A lone proline, set between a tyrosine and the closing glycines of the chain, marks the binding site on this target, a MoaD/ThiS family protein from Flexistipes. The binder is a nanobody, numbered sequentially along its chain. All structures and outcomes here come from computation, with nothing measured by experiment.

Target sequence: MIKVKIYGILRGYTGAAGLDLKNGITAAEIKSRLFGDKLDHSYIKVLLNGEHVDDKTVLADTSVSLFYIGGGGYPGG

Starting nanobody: DVQLQESGGGLVQAGGSLRLSCAASGSLSSHIATGWWRQAPGKEREFVARILYGEIIKLADSVKGRFTISIDSAENTLALQMNRLKPEDTAVYYCFAWDDVVYWGQGTQVTVSS

Folding the sequences together gives this model.
Amino acid sequence: MIKVKIYGILRGYTGAAGLDLKNGITAAEIKSRLFGDKLDHSYIKVLLNGEHVDDKTVLADTSVSLFYIGGGGYPGG
Amino acid sequence: DVQLQESGGGLVQAGGSLRLSCAASGSLSSHIATGWWRQAPGKEREFVARILYGEIIKLADSVKGRFTISIDSAENTLALQMNRLKPEDTAVYYCFAWDDVVYWGQGTQVTVSS
Repeated sequence: MIKVKIYGILRGYTGAAGLDLKNGITAAEIKSRLFGDKLDHSYIKVLLNGEHVDDKTVLADTSVSLFYIGGGGYPGG
Repeated sequence: DVQLQESGGGLVQAGGSLRLSCAASGSLSSHIATGWWRQAPGKEREFVARILYGEIIKLADSVKGRFTISIDSAENTLALQMNRLKPEDTAVYYCFAWDDVVYWGQGTQVTVSS
């Protein structure tokens, strides 16, 4: 399964700090399932082991962290 | 606005250690991201390390296994423990705090001699 840990303002949308999802979905699909058309999805960051993953990355048997990083100039690598 | 002040820079022999600290005038825990960049002479700034939400750490590949980043919430300081220093670690180190707006420190010089 995919364990999803949710941070910051995203918790207000999910109502939870954590969720489990089935294997074999992309980071973009996680965003779509959890948030629908709310929020600008380009600002929703999906991290695996502290590193950004691409929206097309297929996830399985892993843990990801989601948080909202708006605006340019984010210095977090 | 937050003001950031780095300390702990200096001259050290290769293989040695230094601990940088970054003190903030406002609460570091209220910022989404805090971390460090560095700039060597004649080079562009490069990412070193950061913490998101006080929990999610990223280190640049060049420093993994040698550097550790942490926040001391009681002292309201960000720290960078630098071990097994190499001459290529010589740079000015800048701390930052980010919450949709970035704030930078003035920098502290680290010089690693062979």

At the start, the binder's Trp37, Phe96, Trp98 and Trp104 surround Pro75 in the target's tail, while CDR2 covers the target's strand residues Tyr7 and Phe67. Each trial edits the best design so far.

Does p.Asp100Asn make the binder hold the target more tightly or more loosely than the starting design does?

Prediction: Neither; it binds about as well. In CDR3, Asp100 has no steady contact, and Asn100 only grazes the target's Gly72, so removing the charge seems to matter little here. The edit is set aside.

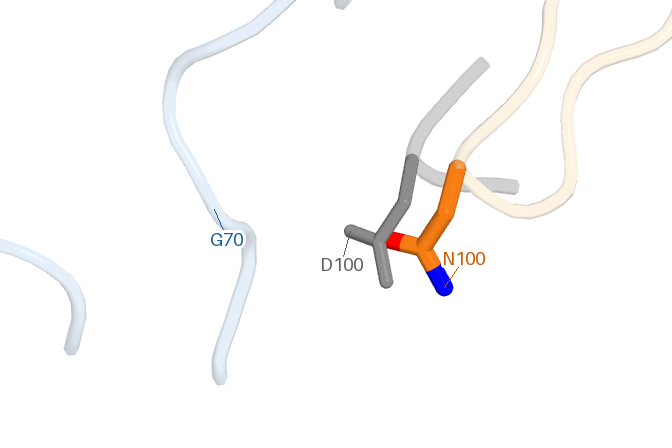
The p.Asp100Asn edit near the target's Gly70, with the old side chain gray, the new one orange and target residues blue. Each close-up shows one of several predicted models, with close polar atoms joined by dashes; the text goes by what most predictions agree on, which may be fewer bonds.

Does binding survive p.Tyr53Ile intact?

Prediction: Yes, and it improves. In CDR2, Tyr53 lies against the target's Tyr7, Gly8 and Phe67. Ile53 keeps the aromatic partners, while the binder's Ile32 gains Gly8 and Phe67. The smaller hydrophobic side chain may let its neighbor settle in, outweighing losses such as the binder's Glu55 hydrogen bond to Tyr7. Ile53 is carried forward.

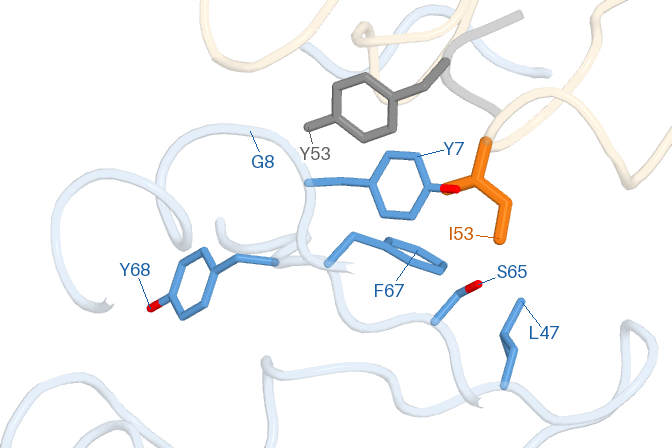
The p.Tyr53Ile edit among target residues including Tyr7, Gly8 and Phe67.

Could p.His31Phe weaken the interaction with the target?

Prediction: Unlikely; it should stay similar. His31 in CDR1 just brushes the target's Tyr7, and Phe31 finds no steady partner, so the more hydrophobic ring apparently goes unused. His31 stays.

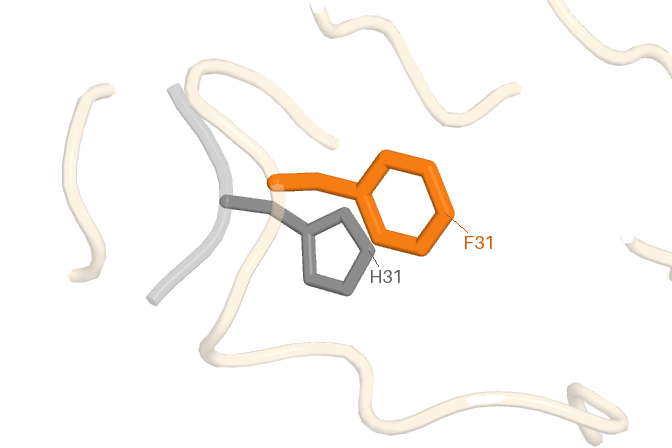
The p.His31Phe edit, with no target residue close enough to draw.

Which word fits the binding of the p.Val102Thr variant, stronger or weaker?

Prediction: Neither; about equal. Val102 in CDR3 skims the target's Pro75, and the similarly shaped but polar Thr102 skims Gly73 and Pro75. The binder's Lys58 gains packing on the target's Gly77, without evident benefit. The edit is not kept.

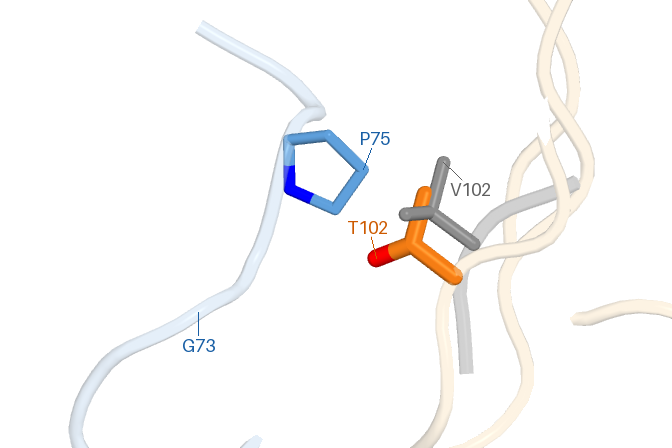
The p.Val102Thr edit beside the target's Gly73 and Pro75.

Does p.Arg50Gly improve binding to the target?

Prediction: No, it makes binding far worse. Arg50 in CDR2 hydrogen-bonds to the target's Tyr74 and the backbone of Gly76, and also packs against Gly76. Glycine has no side chain for either job, which probably leaves the tail unsupported, though the variant cannot be placed reliably. Arg50 stays.

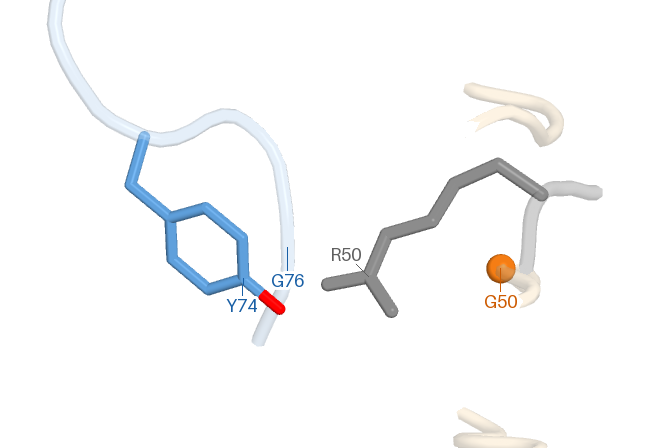
The p.Arg50Gly edit beside the target's Tyr74 and Gly76.

Is binding to the target preserved in the p.Ile32Trp variant?

Prediction: No, it is greatly reduced. Ile32 in CDR1 rests on the target's Gly8 and Phe67. No dependable binding arrangement emerges with tryptophan, whose double ring may be too large for this space. The edit is dropped.

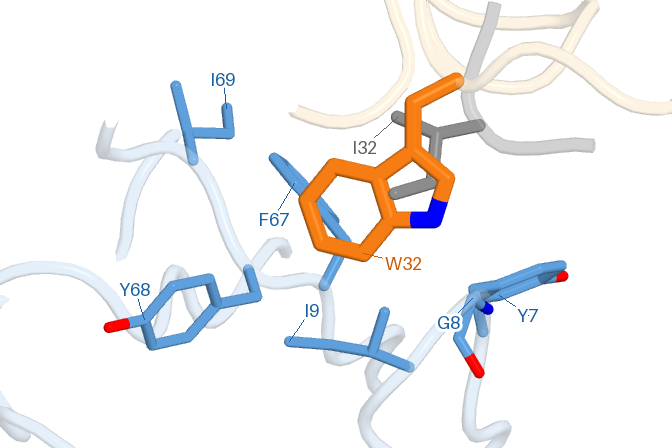
The p.Ile32Trp edit among target residues including Gly8 and Phe67.

Does the p.Ile32Phe variant bind more tightly or more loosely than the best design so far?

Prediction: Much more loosely. Ile32's fit against the target's Gly8 and Phe67 again gives way to an uncertain pose. Phenylalanine is hydrophobic too, so the trouble with both aromatic replacements is probably size and shape. Ile32 stays.

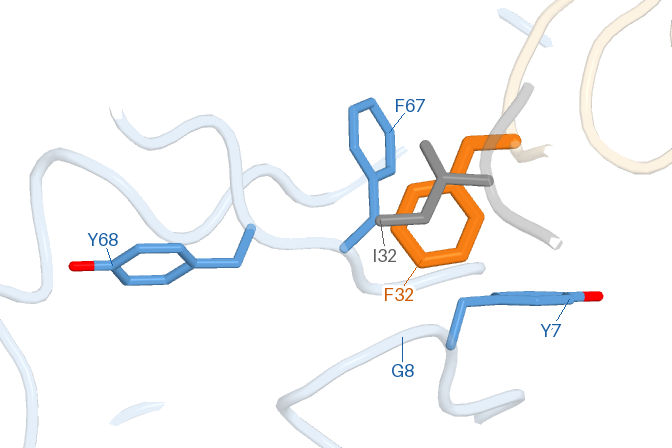
The p.Ile32Phe edit beside the target's Tyr7, Gly8, Phe67 and Tyr68.

Does binding survive p.Asp100Asn intact, now that the binder carries Ile53?

Prediction: Yes, and it improves greatly. In this background, Asp100 rests against the target's Ile9. Asn100 packs on Tyr68 and hydrogen-bonds to the backbone of Tyr68 and Gly70, while the binder's Asp99 gains a bond to the backbone of Ile9. Unlike aspartate, an amide can donate hydrogen bonds, which plausibly pays off once the loop lies against the target. Asn100 is carried forward.

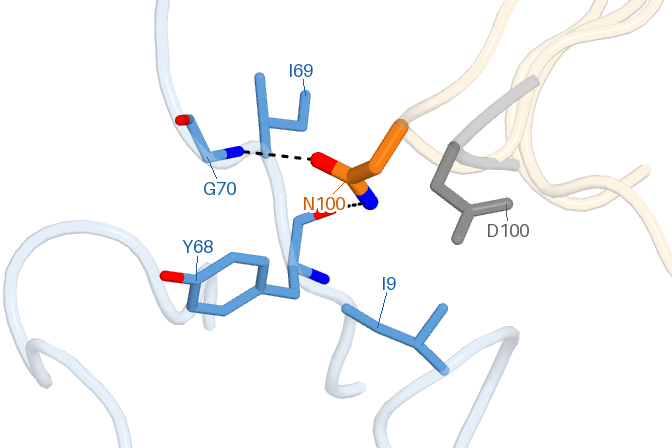
The p.Asp100Asn edit beside the target's Ile9, Tyr68, Ile69 and Gly70.

Could p.Trp98Leu weaken the interaction with the target?

Prediction: Yes, it likely weakens it severely. Trp98 in CDR3 spans the target's Ile69, Tyr74 and Pro75 and hydrogen-bonds to the backbone of Gly73. The leucine variant has no trustworthy pose, presumably because leucine lacks both the broad ring and its hydrogen-bond donor. Trp98 stays.

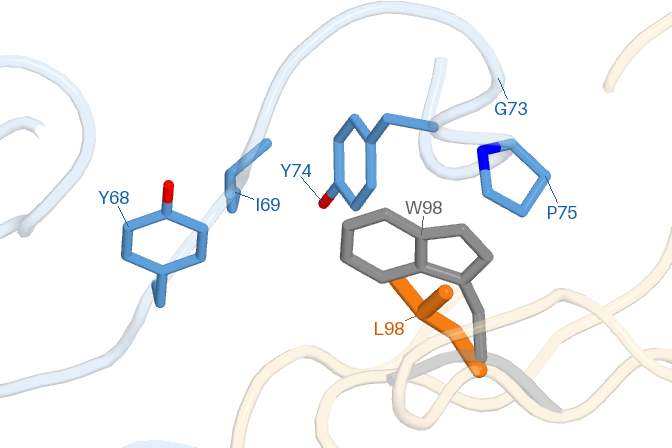
The p.Trp98Leu edit among target residues including Ile69, Gly73, Tyr74 and Pro75.

With Asn100 in place, is the p.Val102Thr variant's binding stronger or weaker?

Prediction: Much weaker. As before, valine touches the target's Pro75 lightly and threonine touches Gly73 and Pro75 lightly. These contacts do not explain why a previously neutral edit now costs so much. Val102 stays.

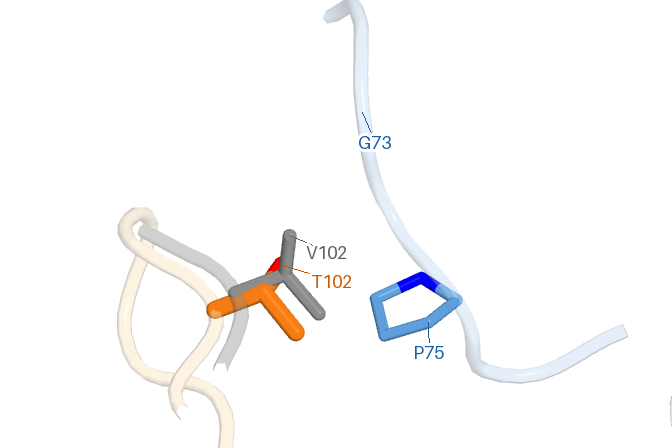
The p.Val102Thr edit near the target's Gly73 and Pro75.

Does p.His31Phe improve binding in the design carrying Asn100?

Prediction: Yes. His31 has no steady contact here and Phe31 only grazes the target's Tyr7, so the gain may be indirect. The binder's Ile53 and Ile56 now reach the target's Leu47. Asn100 gains a hydrogen bond to the backbone of Ile9 as Asp99 loses one, and it gives up its packing on Tyr68. Phe31 is carried forward.

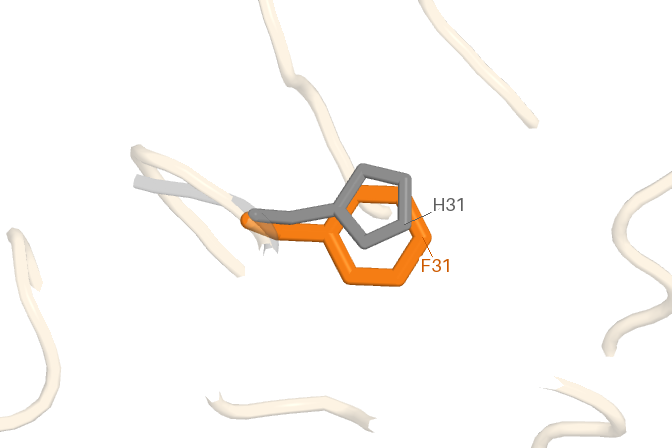
The p.His31Phe edit, with no target residue near enough to be shown.

Is binding preserved in the p.Ile57Thr variant?

Prediction: Yes, essentially preserved. Neither side chain at this CDR2 position makes steady contact with the target, which likely explains why added polarity changes little. The edit is not kept.

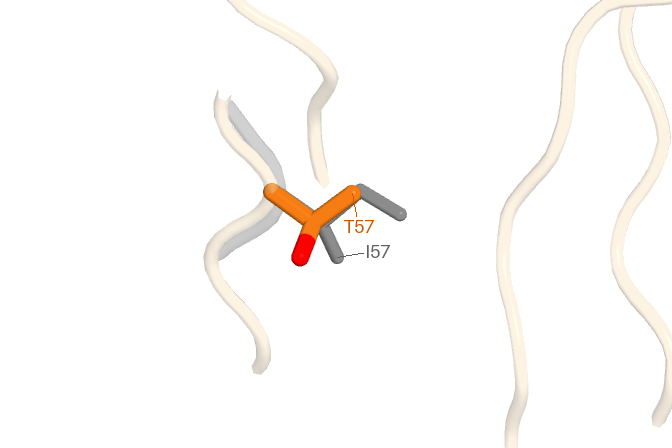
The p.Ile57Thr edit, with no target residue close enough to draw.

Does the p.Phe96Leu variant bind more tightly or more loosely than the best design so far?

Prediction: More loosely. Both side chains at this CDR3 position pack against the target's Pro75, but a flat aromatic face probably suits the proline ring better. The binder also loses Arg50's hydrogen bond to the backbone of Gly76 and Ile56's contact with Leu47. Phe96 stays.

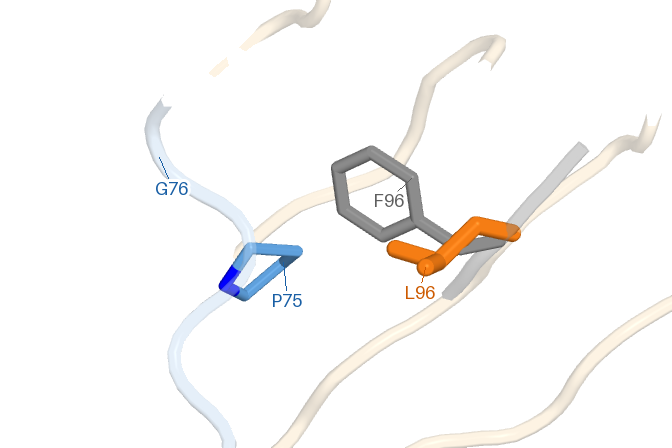
The p.Phe96Leu edit beside the target's Pro75 and Gly76.

Does binding survive p.Val102Thr intact in the design carrying Phe31?

Prediction: No, it weakens sharply. Threonine again adds only a light touch on the target's Gly73 to that on Pro75. Elsewhere, the binder's Trp98 loses its hydrogen bond to Gly73, Ile32 leaves Tyr7 and Ile53 leaves Leu47, while Asp99 and Asn100 gain backbone bonds. The interface seems to shift, though the cause is unclear. Val102 stays.

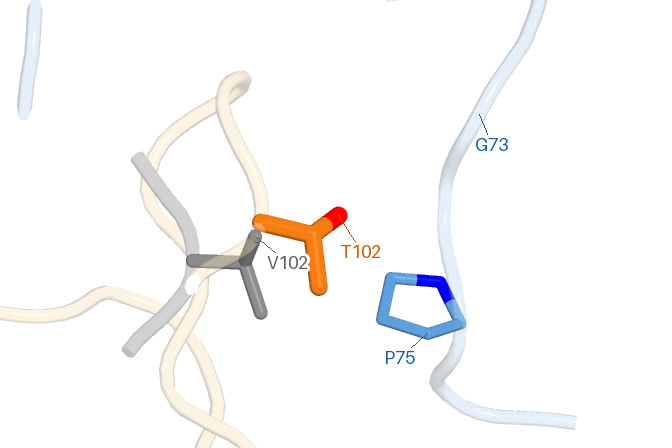
The p.Val102Thr edit alongside the target's Gly73 and Pro75.

Could p.Ile53Pro weaken the interaction with the target?

Prediction: Yes, it likely weakens it greatly. Ile53 now nestles among the target's Tyr7, Leu47 and Phe67, whereas the proline variant's placement is uncertain. Proline has less reach than isoleucine or tyrosine and constrains the backbone, so it may distort CDR2. Ile53 stays.

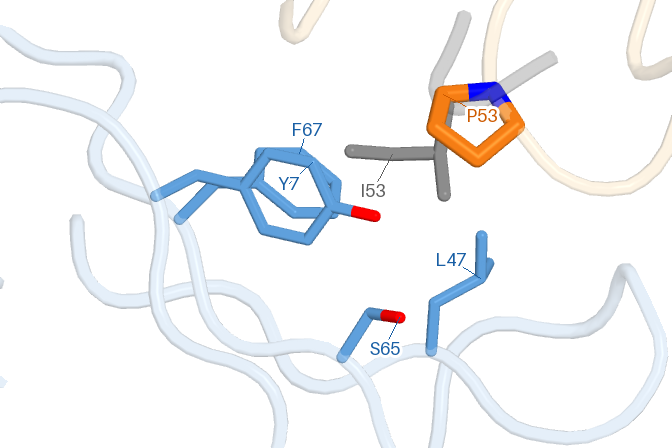
The p.Ile53Pro edit beside the target's Tyr7, Leu47, Ser65 and Phe67.

Is the p.Arg50Leu variant's binding stronger or weaker?

Prediction: Weaker. Leu50 packs against the target's Tyr74 and Gly76 but cannot replace arginine's hydrogen bonds to them. Other tail contacts rearrange, and the binder's Trp37 loses its bond to the backbone of Pro75. The loss is milder than with glycine, suggesting that bulk does part of the job and polar bonding the rest. Arg50 stays.

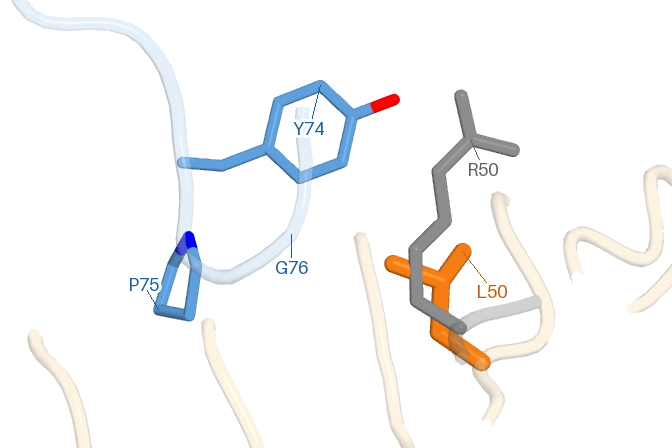
The p.Arg50Leu edit beside the target's Tyr74, Pro75 and Gly76.

The best design overall carries p.Tyr53Ile, p.Asp100Asn and p.His31Phe. It is predicted to bind far better than the start, with a confidently modelled interface.

Final nanobody: DVQLQESGGGLVQAGGSLRLSCAASGSLSSFIATGWWRQAPGKEREFVARILIGEIIKLADSVKGRFTISIDSAENTLALQMNRLKPEDTAVYYCFAWDNVVYWGQGTQVTVSS

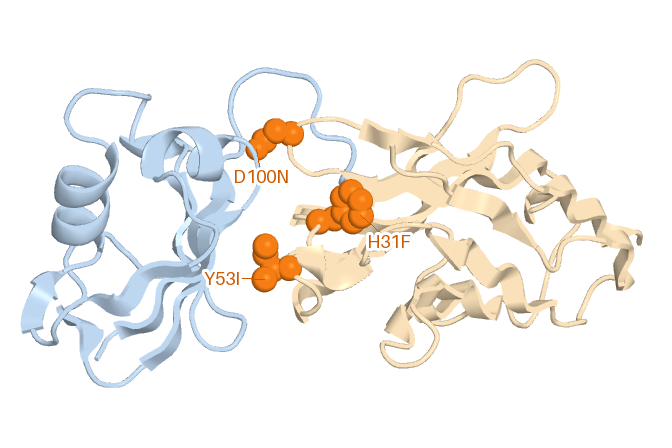
The final complex, with the target pale blue, the binder pale orange and side chains that differ from the start as orange spheres.

What does this target want from a binder? Around its tail, the predictions favor aromatic rings and hydrogen-bond donors. The binder's Trp98 and Phe96 cover Pro75 and Arg50 bonds to Tyr74 and Gly76, with the untested Trp37, Phe47 and Lys58 also holding the tail. Against the target's Tyr7, Leu47 and Phe67 patch, they favor compact, branched hydrophobic side chains, Ile32 and Ile53. Near the target's backbone at Ile9 and Tyr68, they favor the neutral amide of Asn100.

The predictions argue against aromatic bulk at binder position 32, proline at 53, leucine at 96 or 98, and glycine or leucine at 50. Position 57 tolerates threonine. Asn100, Phe31 and keeping Val102 all matter only in the later backgrounds, so an edit that looks neutral is worth testing again after the interface changes.